# A nanobody against an ABM domain-containing protein

The binder covers a surface formed by a helical stretch of the target, its neighbouring loops and part of a sheet, where aromatic and aliphatic side chains lie among polar and charged ones. The target is an ABM domain-containing protein from Nitrospina. All structures and outcomes here come from computer models, and none has been checked in the laboratory.

Target sequence: MVTVGMNYKVINGKEETFENAFNNVLKVMAEMDGHTKTALYKDVNDPQQYLIVSDWNSEEAYNAFLNSDKFAGVVNWGKENILAGRPSHTVYRQ

Starting nanobody: QVQLVESGGGLVQAGGSLRLSCAASGSGFSSLAVGWYRQAPGKQRDFLAVILPGGGIGYADSVKGRFTISRDNAKNTAYLQMNSLKVEDTAVYYCAAGRAMSFYIDYWGQGTQVTVSS

Folding the sequences together gives this model.
């Protein structure tokens, strides 16, 4: 069991764009073997701050997702700059 | 830190082919997604293709079937094979890299010019 947390700071006014992009990634995750659950959280005191928490049966399953053609099809952010900086992440293993 | 340098651009006749290279220096190339973008004069920078560390590939519809992305992690290099080139493909081509799940491009190359003549 692994849990991945990813923190994002979104540029003011790009919140809906980010949320829509996440929904596309979530659709891909839902089709992946070993995916358990993924949720997007928004900081109630900072509407530009988001946390994605993603649960997987194994680190191998998570890495398989990161290398899939389906994920490659949604990873392109190049048409707009929507993040205020480089995201950070943590992997928790059980 | 990664630095990206594109090469292989130039002048080519319509219908021709070119192979672009994106050489990475520094450490960590094998763990990065690598993409190709282009920008024609007066236009926004357009996504073309991406290749993930484990080999997953995505293409923009405008280039699917004509362009092929690949990578050689032993050489820290990614490639864009461009076939059946059209005048509309004239642009500056950029290599880009970042962690796939970050939705953020960490590194950009300086670009290489491709000019397709009729």
């Amino acid at each position: 069991m692994v849990t991945v947390g990813m923190n994002y700071k979104v540029i003011n006014g790009k919140e809906e764009t980010f949320e829509n992009a996440f929904n596309n990634v979530l659709k891909v995750m839902a089709e992946m073997d070993g995916h358990t659950k993924t949720a997007l959280y928004k900081d109630v005191n900072d509407p530009q701050q988001y946390l994605i928490v993603s649960d997987w049966n194994s680190e191998e399953a998570y890495n398989a997702f990161l290398n899939s053609d389906k994920f490659a099809g949604v990873v392109n952010w190049g048409k707009e700059n929507i993040l205020a900086g480089r995201p950070s992440h943590t992997v928790y293993r059980q | 830190q990664v630095q990206l340098v594109e090469s292989g651009g130039g002048l080519v006749q319509a219908g021709g082919s070119l192979r672009l290279s994106c050489a990475a220096s520094g450490s960590g190339f094998s763990s990065l997604a690598v993409g190709w973008y282009r920008q024609a004069p007066g236009k926004q920078r357009d996504f073309l293709a991406v290749i993930l560390p484990g080999g997953g590939i995505g293409y923009a519809d405008s280039v699917k079937g004509r362009f092929t992305i690949s990578r050689d992690n032993a050489k820290n290099t990614a490639y864009l094979q461009m076939n059946s080139l059209k005048v509309e493909d004239t642009a500056v081509y950029y290599c880009a890299a970042g962690r796939a799940m970050s939705f953020y491009i960490d590194y950009w190359g300086q670009g290489t010019q491709v000019t397709v003549s009729s």

Numbering runs sequentially along each chain and follows no antibody scheme. Every mutation is in the binder, and each variant is built on and compared with the incumbent, the best design so far.

## Arginine in place of Tyr104

Problem: How does the starting design fare with a positive charge replacing this CDR3 ring?

Solution: It ranks lower and remains unchanged as the incumbent. Tyr104 lies against target Leu83, Gly85, Arg86 and Pro87, whereas the variant cannot be placed reliably. Arginine probably loses that broad packing while bringing a like charge toward Arg86.

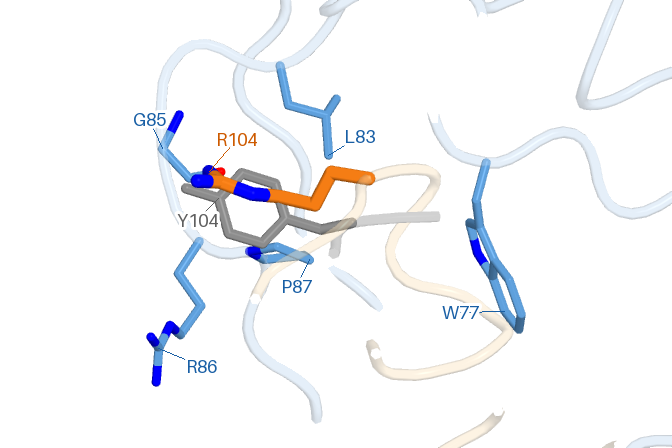
Arginine in place of Tyr104 near target Arg86 and Pro87, with the old side chain gray, the new one orange and target residues blue. In every panel, a dashed line is a polar contact in that particular model; the text follows the consensus of the predictions, so the two can differ.

## Tryptophan in place of Ala33, glutamate in place of Arg99

Problem: What follows from a large ring in CDR1 and a charge reversal in CDR3?

Solution: Predicted binding is much stronger, and both mutations are carried forward. Neither old residue touches the target consistently. Now Trp33 packs against target Trp77, and Glu99 forms a salt bridge with target Arg86. These gains apparently outweigh lost contacts with target Phe71 and Met29, though their separate contributions are unknown.

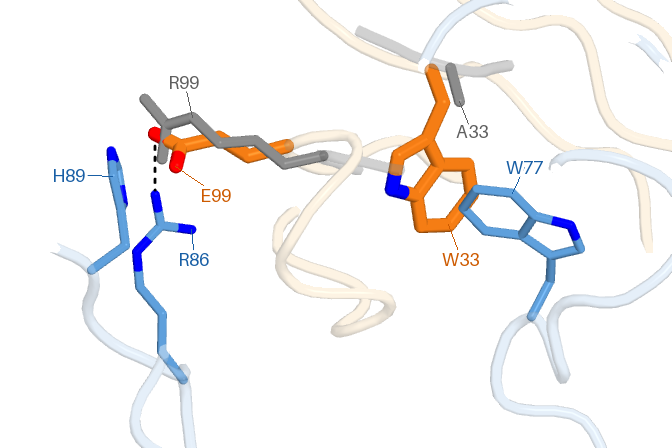
Glutamate in place of Arg99 and tryptophan in place of Ala33, with target Trp77 and Arg86.

## Serine in place of Pro53, proline in place of Ala100, glycine in place of Phe103, glutamate in place of Asp106

Problem: How does reshaping CDR3, with one change in CDR2, affect the ranking?

Solution: The variant ranks higher and becomes the incumbent. Ser53 gains a hydrogen bond to target Asn67, and the longer Glu106 adds packing to the salt bridge with target Arg86. Pro100 only grazes the target but may stiffen the loop. Gly103 gives up the ring's packing on target Tyr8, Phe71, Val75 and Trp77, so contacts alone do not fully explain the gain.

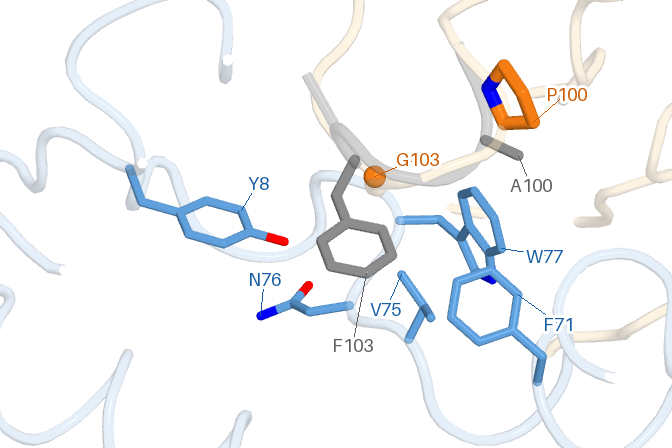
Glycine in place of Phe103 and proline in place of Ala100, with target Tyr8, Phe71 and Trp77.

## Isoleucine in place of Leu52, tyrosine in place of Glu106

Problem: What do different branching in CDR2 and a ring in CDR3 do?

Solution: They make a poorer predicted binder and are dropped. Ile52 keeps leucine's contacts with target Asn67, Ala72 and Trp77 and adds Phe71. Tyr106 packs on target Arg86 and Pro87 but cannot form a salt bridge, which is the likelier cost.

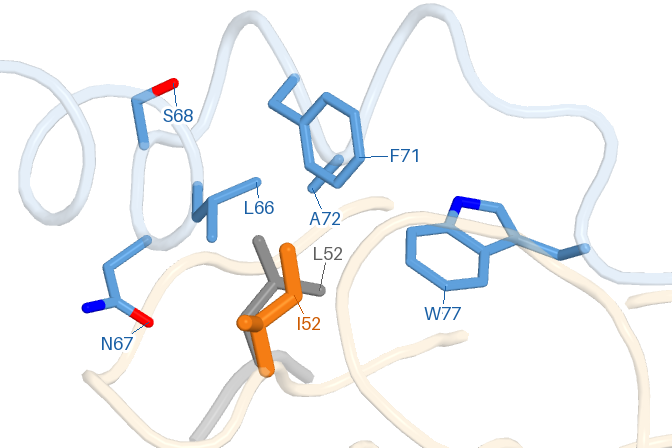
Isoleucine in place of Leu52, with target Asn67, Phe71, Ala72 and Trp77.

## Alanine in place of Ser53, phenylalanine in place of Gly56, valine in place of Met101, serine in place of Gly103

Problem: What if two glycines gain side chains while two other residues in CDR2 and CDR3 shrink?

Solution: Predicted affinity falls sharply, and the incumbent stays. No dependable pose emerges. Alanine cannot make Ser53's hydrogen bond to target Asn67, and valine is probably too short to match Met101's reach to target Met6, Tyr62, Leu66 and His89. Replacing the glycines may also strain the loops.

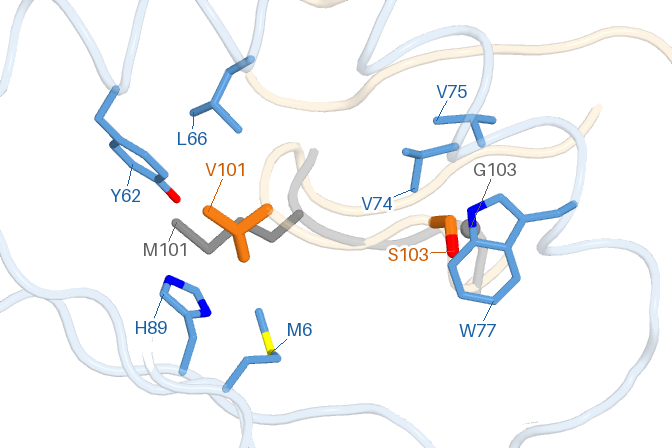
Valine in place of Met101 and serine in place of Gly103, with target Met6, Tyr62, Leu66 and Trp77.

## Histidine in place of Val50, isoleucine in place of Leu52, histidine in place of Gly58, proline in place of Tyr104

Problem: How do three CDR2 mutations combine with a rigid residue in CDR3?

Solution: The variant ranks far lower and is set aside. Its position on the target is uncertain. Polar histidine may suit target Trp77 less well than Val50 does, and proline is unlikely to cover Tyr104's patch around target Pro87.

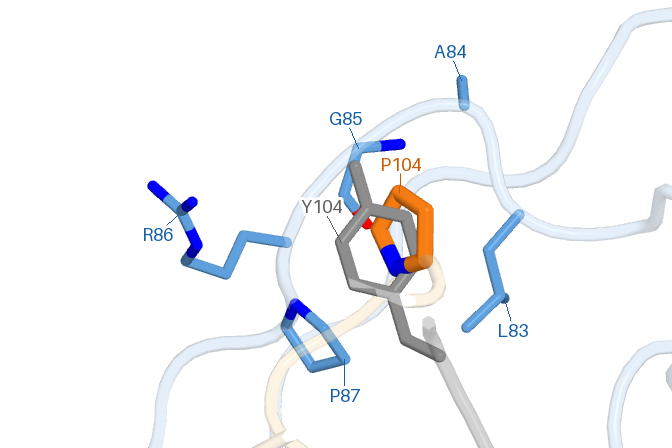
Proline in place of Tyr104, laid onto the earlier design's pose near target Leu83 to Pro87.

## Leucine in place of Gly98

Problem: What does a hydrophobic side chain near the start of CDR3 do?

Solution: Predicted affinity rises, giving a new incumbent. Gly98 has no steady contact, but Leu98 packs against target Trp77, probably burying more of its ring. Binder Trp33 and Leu52 also reach target Phe71, and framework Arg45 forms a salt bridge with target Glu80. Ser53's hydrogen bond and packing on target Lys79 and Leu83 are lost.

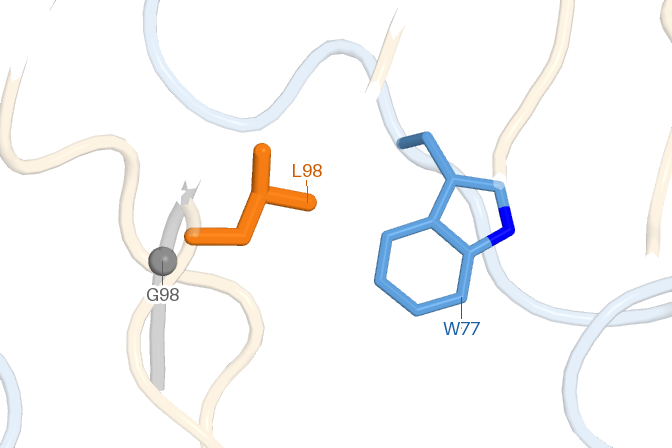
Leucine in place of Gly98, with target Trp77.

## Arginine in place of Glu99, phenylalanine in place of Gly103

Problem: What happens when two CDR3 positions regain their starting residues?

Solution: Predicted binding is much weaker, so neither reversion is kept. Arg99 puts a positive charge beside target Arg86, where there was a salt bridge. Phe103 packs on target Tyr8, Phe71, Val75 and Trp77, but binder Met101 loses target Tyr62 and His89. Repulsion is a plausible cause, and the ring may also displace the loop.

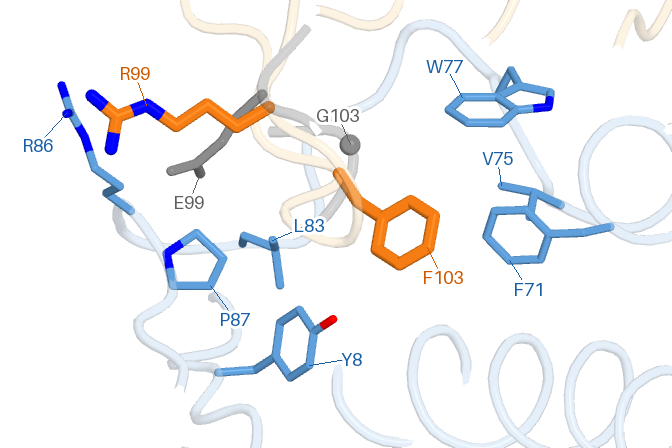
Phenylalanine in place of Gly103 and arginine in place of Glu99, with target Phe71, Trp77 and Arg86.

## Phenylalanine in place of Ile57, phenylalanine in place of Leu98, aspartate in place of Ser102, isoleucine in place of Tyr104

Problem: What comes of redistributing rings across CDR2 and CDR3 while adding an acid?

Solution: This is a far poorer predicted binder, and the incumbent holds. The model finds no convincing pose. Aspartate brings charge to where Ser102 meets nonpolar target Met6 and Pro87, and isoleucine removes Tyr104's flat face. Either could contribute, as could the added rings.

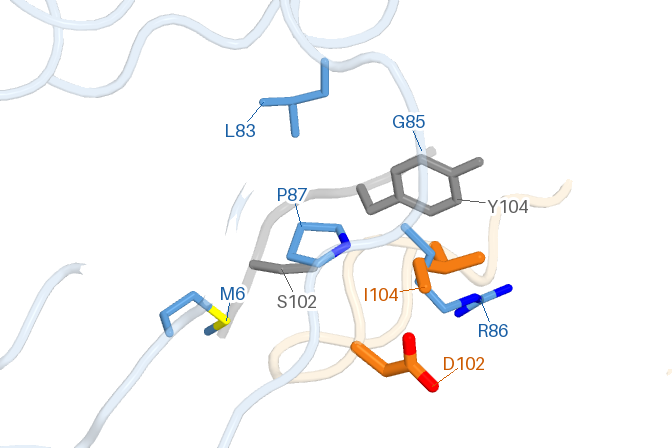
Isoleucine in place of Tyr104 and aspartate in place of Ser102, laid onto the earlier design's pose near target Met6 and Pro87.

## Glutamine in place of Glu106

Problem: What is the effect of neutralizing this CDR3 residue while keeping its size?

Solution: Predicted affinity drops steeply, and glutamate is retained. Glu106 packs and pairs with target Arg86, while Gln106 makes no lasting contact. The bridge from binder Arg45 to target Glu80 also disappears. Since the shape scarcely changes, the negative charge appears to be what matters.

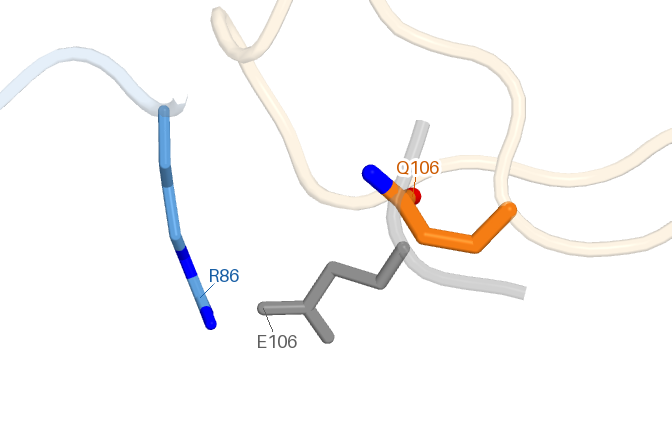
Glutamine in place of Glu106, with target Arg86.

## Serine in place of Gly56, proline in place of Ile57, aspartate in place of Ser102, valine in place of Tyr104

Problem: How does altering the CDR2 backbone play out alongside two CDR3 mutations?

Solution: The variant ranks well below the incumbent and is discarded. It has no trustworthy pose. Gly56 and Ile57 use their backbones to hydrogen-bond with target Asn67 and Asp69, an arrangement that proline, rigid and lacking an amide hydrogen, could disrupt. Asp102 and Val104 may also spoil packing on target Pro87.

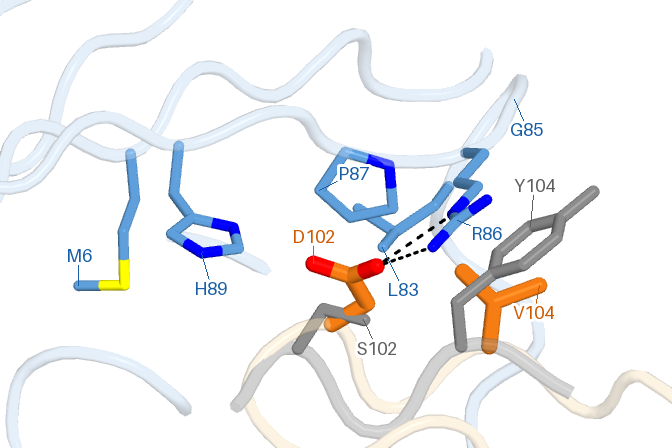
Aspartate in place of Ser102 and valine in place of Tyr104, with target Met6, Arg86 and Pro87.

## Methionine in place of Val50, isoleucine in place of Gly56, tyrosine in place of Ile57, leucine in place of Gly58

Problem: What does enlarging four CDR2 residues do?

Solution: Predicted binding becomes far weaker, and nothing is carried forward. The binder cannot be docked with confidence. Gly56 lies against the backbone of target Asn67, and Gly58 skims target Ala72 and Gly73, so there is probably little room for bulk.

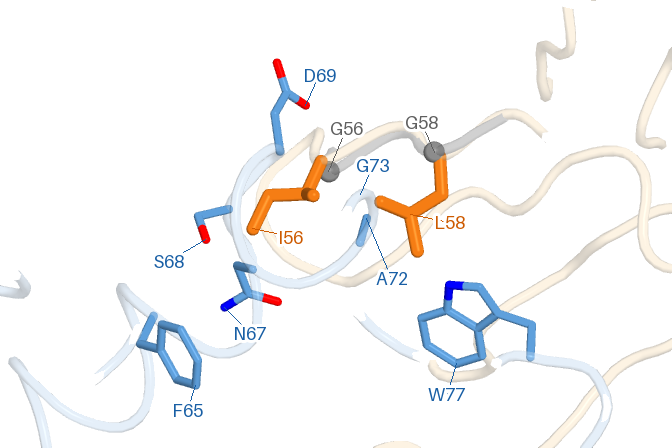
Isoleucine in place of Gly56 and leucine in place of Gly58, laid onto the earlier design's pose near target Asn67 and Ala72.

## Tyrosine in place of Leu32, alanine in place of Trp33, threonine in place of Ile57, aspartate in place of Glu106

Problem: What if CDR1's ring moves one position along while residues in CDR2 and CDR3 get smaller?

Solution: The variant ranks lower, leaving the incumbent in place. Ala33 still touches target Trp77 but loses Phe71, and Tyr32 merely brushes target Arg86. Thr57 preserves the backbone bond to target Asp69. Asp106 keeps its bridge to Arg86, but Glu99's is lost, so weaker packing and charge pairing may both contribute.

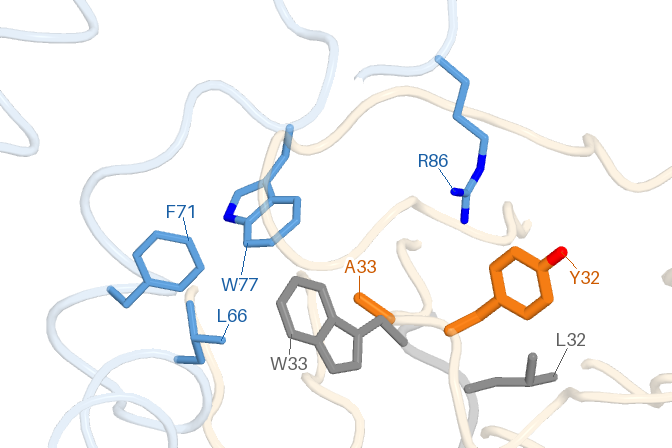
Alanine in place of Trp33 and tyrosine in place of Leu32, with target Phe71, Trp77 and Arg86.

## Glutamine in place of Leu52, glutamine in place of Leu98, aspartate in place of Gly103, phenylalanine in place of Tyr104

Problem: How do three more polar residues in CDR2 and CDR3 fare, together with removal of a hydroxyl?

Solution: They yield a much poorer predicted binder and are not adopted. No reliable pose is found. Both leucines pack on target Trp77, and burying polar amides there would probably be costly. Aspartate adds charge near the same ring, and the effect of Phe104 cannot be separated.

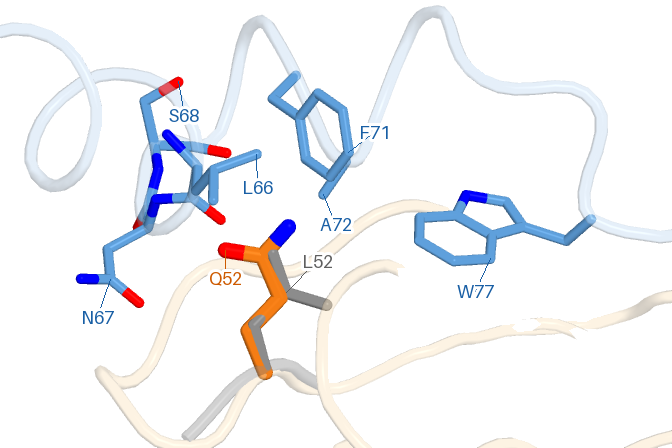
Glutamine in place of Leu52, laid onto the earlier design's pose near target Phe71, Ala72 and Trp77.

## Arginine in place of Gly58

Problem: What does a long, charged side chain do at this CDR2 position?

Solution: Predicted affinity falls a long way, so glycine stays. Gly58 lightly touches target Ala72 and Gly73, and this mutation alone leaves the pose uncertain. The likely reading is that arginine does not fit so close to the target's helix.

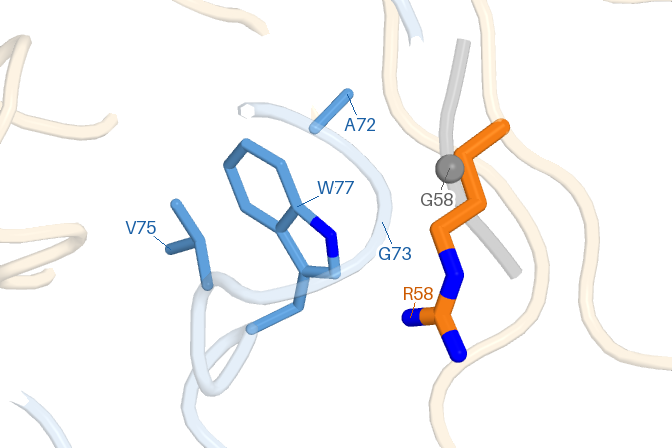
Arginine in place of Gly58, with target Ala72 and Gly73.

## Arginine in place of Ile57, aspartate in place of Glu99

Problem: How does a positive charge in CDR2 combine with a shorter acid in CDR3?

Solution: The pair ranks much lower and is dropped. Arg57 keeps the backbone bond to target Asp69 but gains no salt bridge. Asp99 only grazes target Arg86, suggesting that this position needs glutamate's length as well as its charge. Binder Met101 also loses target Leu66.

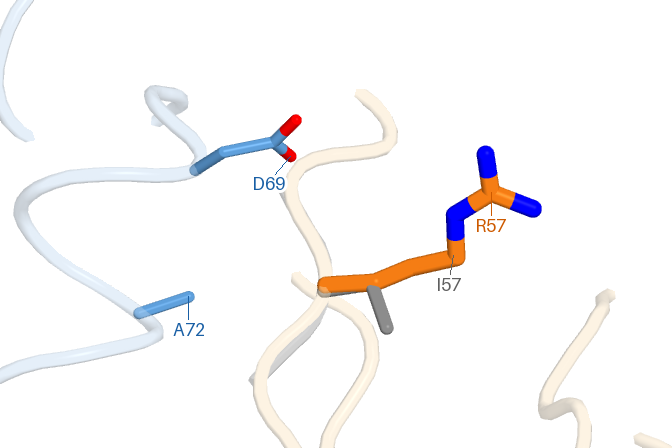
Arginine in place of Ile57, with target Asp69 and Ala72.

## Serine in place of Gly56, serine in place of Gly58, serine in place of Glu99, glutamine in place of Glu106

Problem: What results from neutral, polar side chains at two CDR2 glycines and two CDR3 acids?

Solution: Predicted binding is markedly weaker, and the incumbent stands. Ser56 hydrogen-bonds to target Asn67 and Asp69, Ser58 to target Ala72, and Gln106 to target Arg86. However, both salt bridges to Arg86 vanish, as does Ile57's backbone bond. The new hydrogen bonds seem unable to compensate.

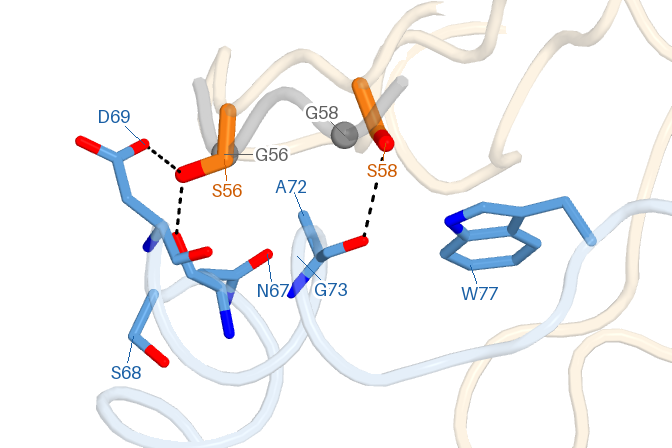
Serine in place of Gly56 and of Gly58, with target Asn67, Asp69 and Ala72.

## Methionine in place of Leu52, arginine in place of Gly55, tryptophan in place of Glu99, methionine in place of Tyr104

Problem: What do long or bulky replacements across CDR2 and CDR3 do?

Solution: The variant ranks far below the incumbent, which is kept. Its placement is unresolved. Tryptophan cannot supply Glu99's salt bridge to target Arg86, and flexible methionines may pack less snugly than Leu52 and Tyr104. Arg55 might also crowd target Asn67.

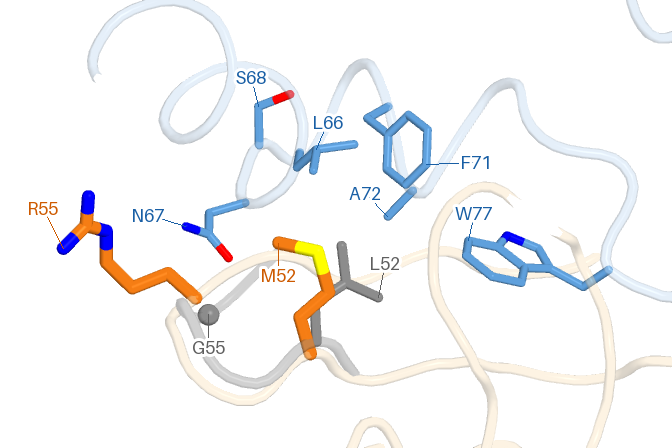
Methionine in place of Leu52 and arginine in place of Gly55, laid onto the earlier design's pose near target Asn67 and Trp77.

## Aspartate in place of Tyr104

Problem: What happens when a small acid replaces this CDR3 ring?

Solution: Predicted affinity is greatly reduced, and tyrosine remains. Asp104 forms no bridge with target Arg86 and touches target Asn81 instead, abandoning the patch from Gly85 to Pro87. Binder Met101 loses target Tyr62 and His89. With either charge ranking lower here, tyrosine's packing seems to be what counts.

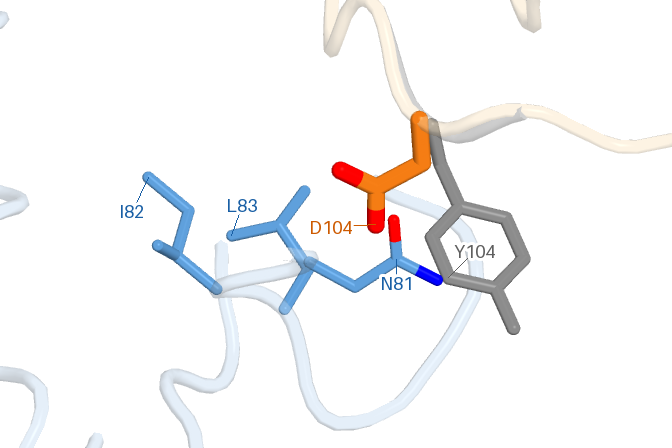
Aspartate in place of Tyr104 near target Asn81 and Leu83, with the old binder laid onto the new pose.

## The best design and what the target wants

The best design is the variant that introduces leucine in place of Gly98, and it also carries Trp33, Ser53, Glu99, Pro100, Gly103 and Glu106. It ranks far higher than the start, with a confidently modelled interface.

Final sequence: QVQLVESGGGLVQAGGSLRLSCAASGSGFSSLWVGWYRQAPGKQRDFLAVILSGGGIGYADSVKGRFTISRDNAKNTAYLQMNSLKVEDTAVYYCAALEPMSGYIEYWGQGTQVTVSS

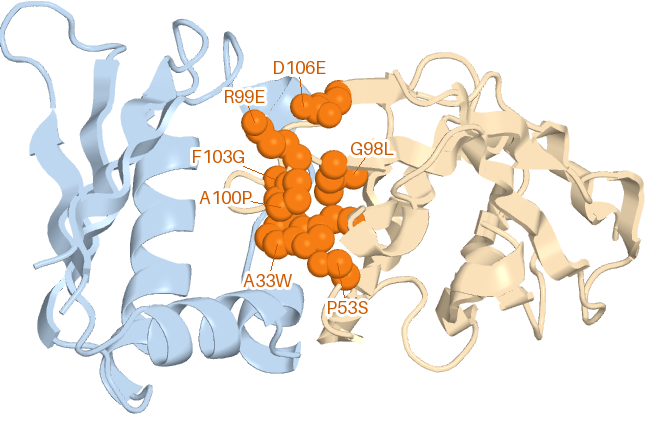
The whole final complex, with the target pale blue, the binder pale orange and side chains that differ from the start as orange spheres.

The predictions favor a hydrophobic enclosure for target Trp77, built from binder Trp33, Phe47, Val50, Leu52 and Leu98, with Trp33 and Leu52 also covering target Phe71. Beside target Arg86 they favor glutamates at binder positions 99 and 106. Single mutations support Leu98 and Glu106 directly, while the case for Trp33 and Glu99 rests on combined changes.

They also favor keeping Tyr104's ring over target Gly85 to Pro87, and Met101's long nonpolar chain against target Tyr62, Leu66 and His89. In CDR2, backbone hydrogen bonds to target Asn67 and Asp69 go with keeping glycine at binder positions 56 and 58. Framework Arg45 adds a salt bridge to target Glu80.

The models disfavor neutralizing or reversing the acids near Arg86, putting a charge at binder position 104, crowding the CDR2 glycines and, less certainly, making the Trp77 enclosure polar. Extra packing or hydrogen bonds do not make up for a lost salt bridge to Arg86 in any of these variants.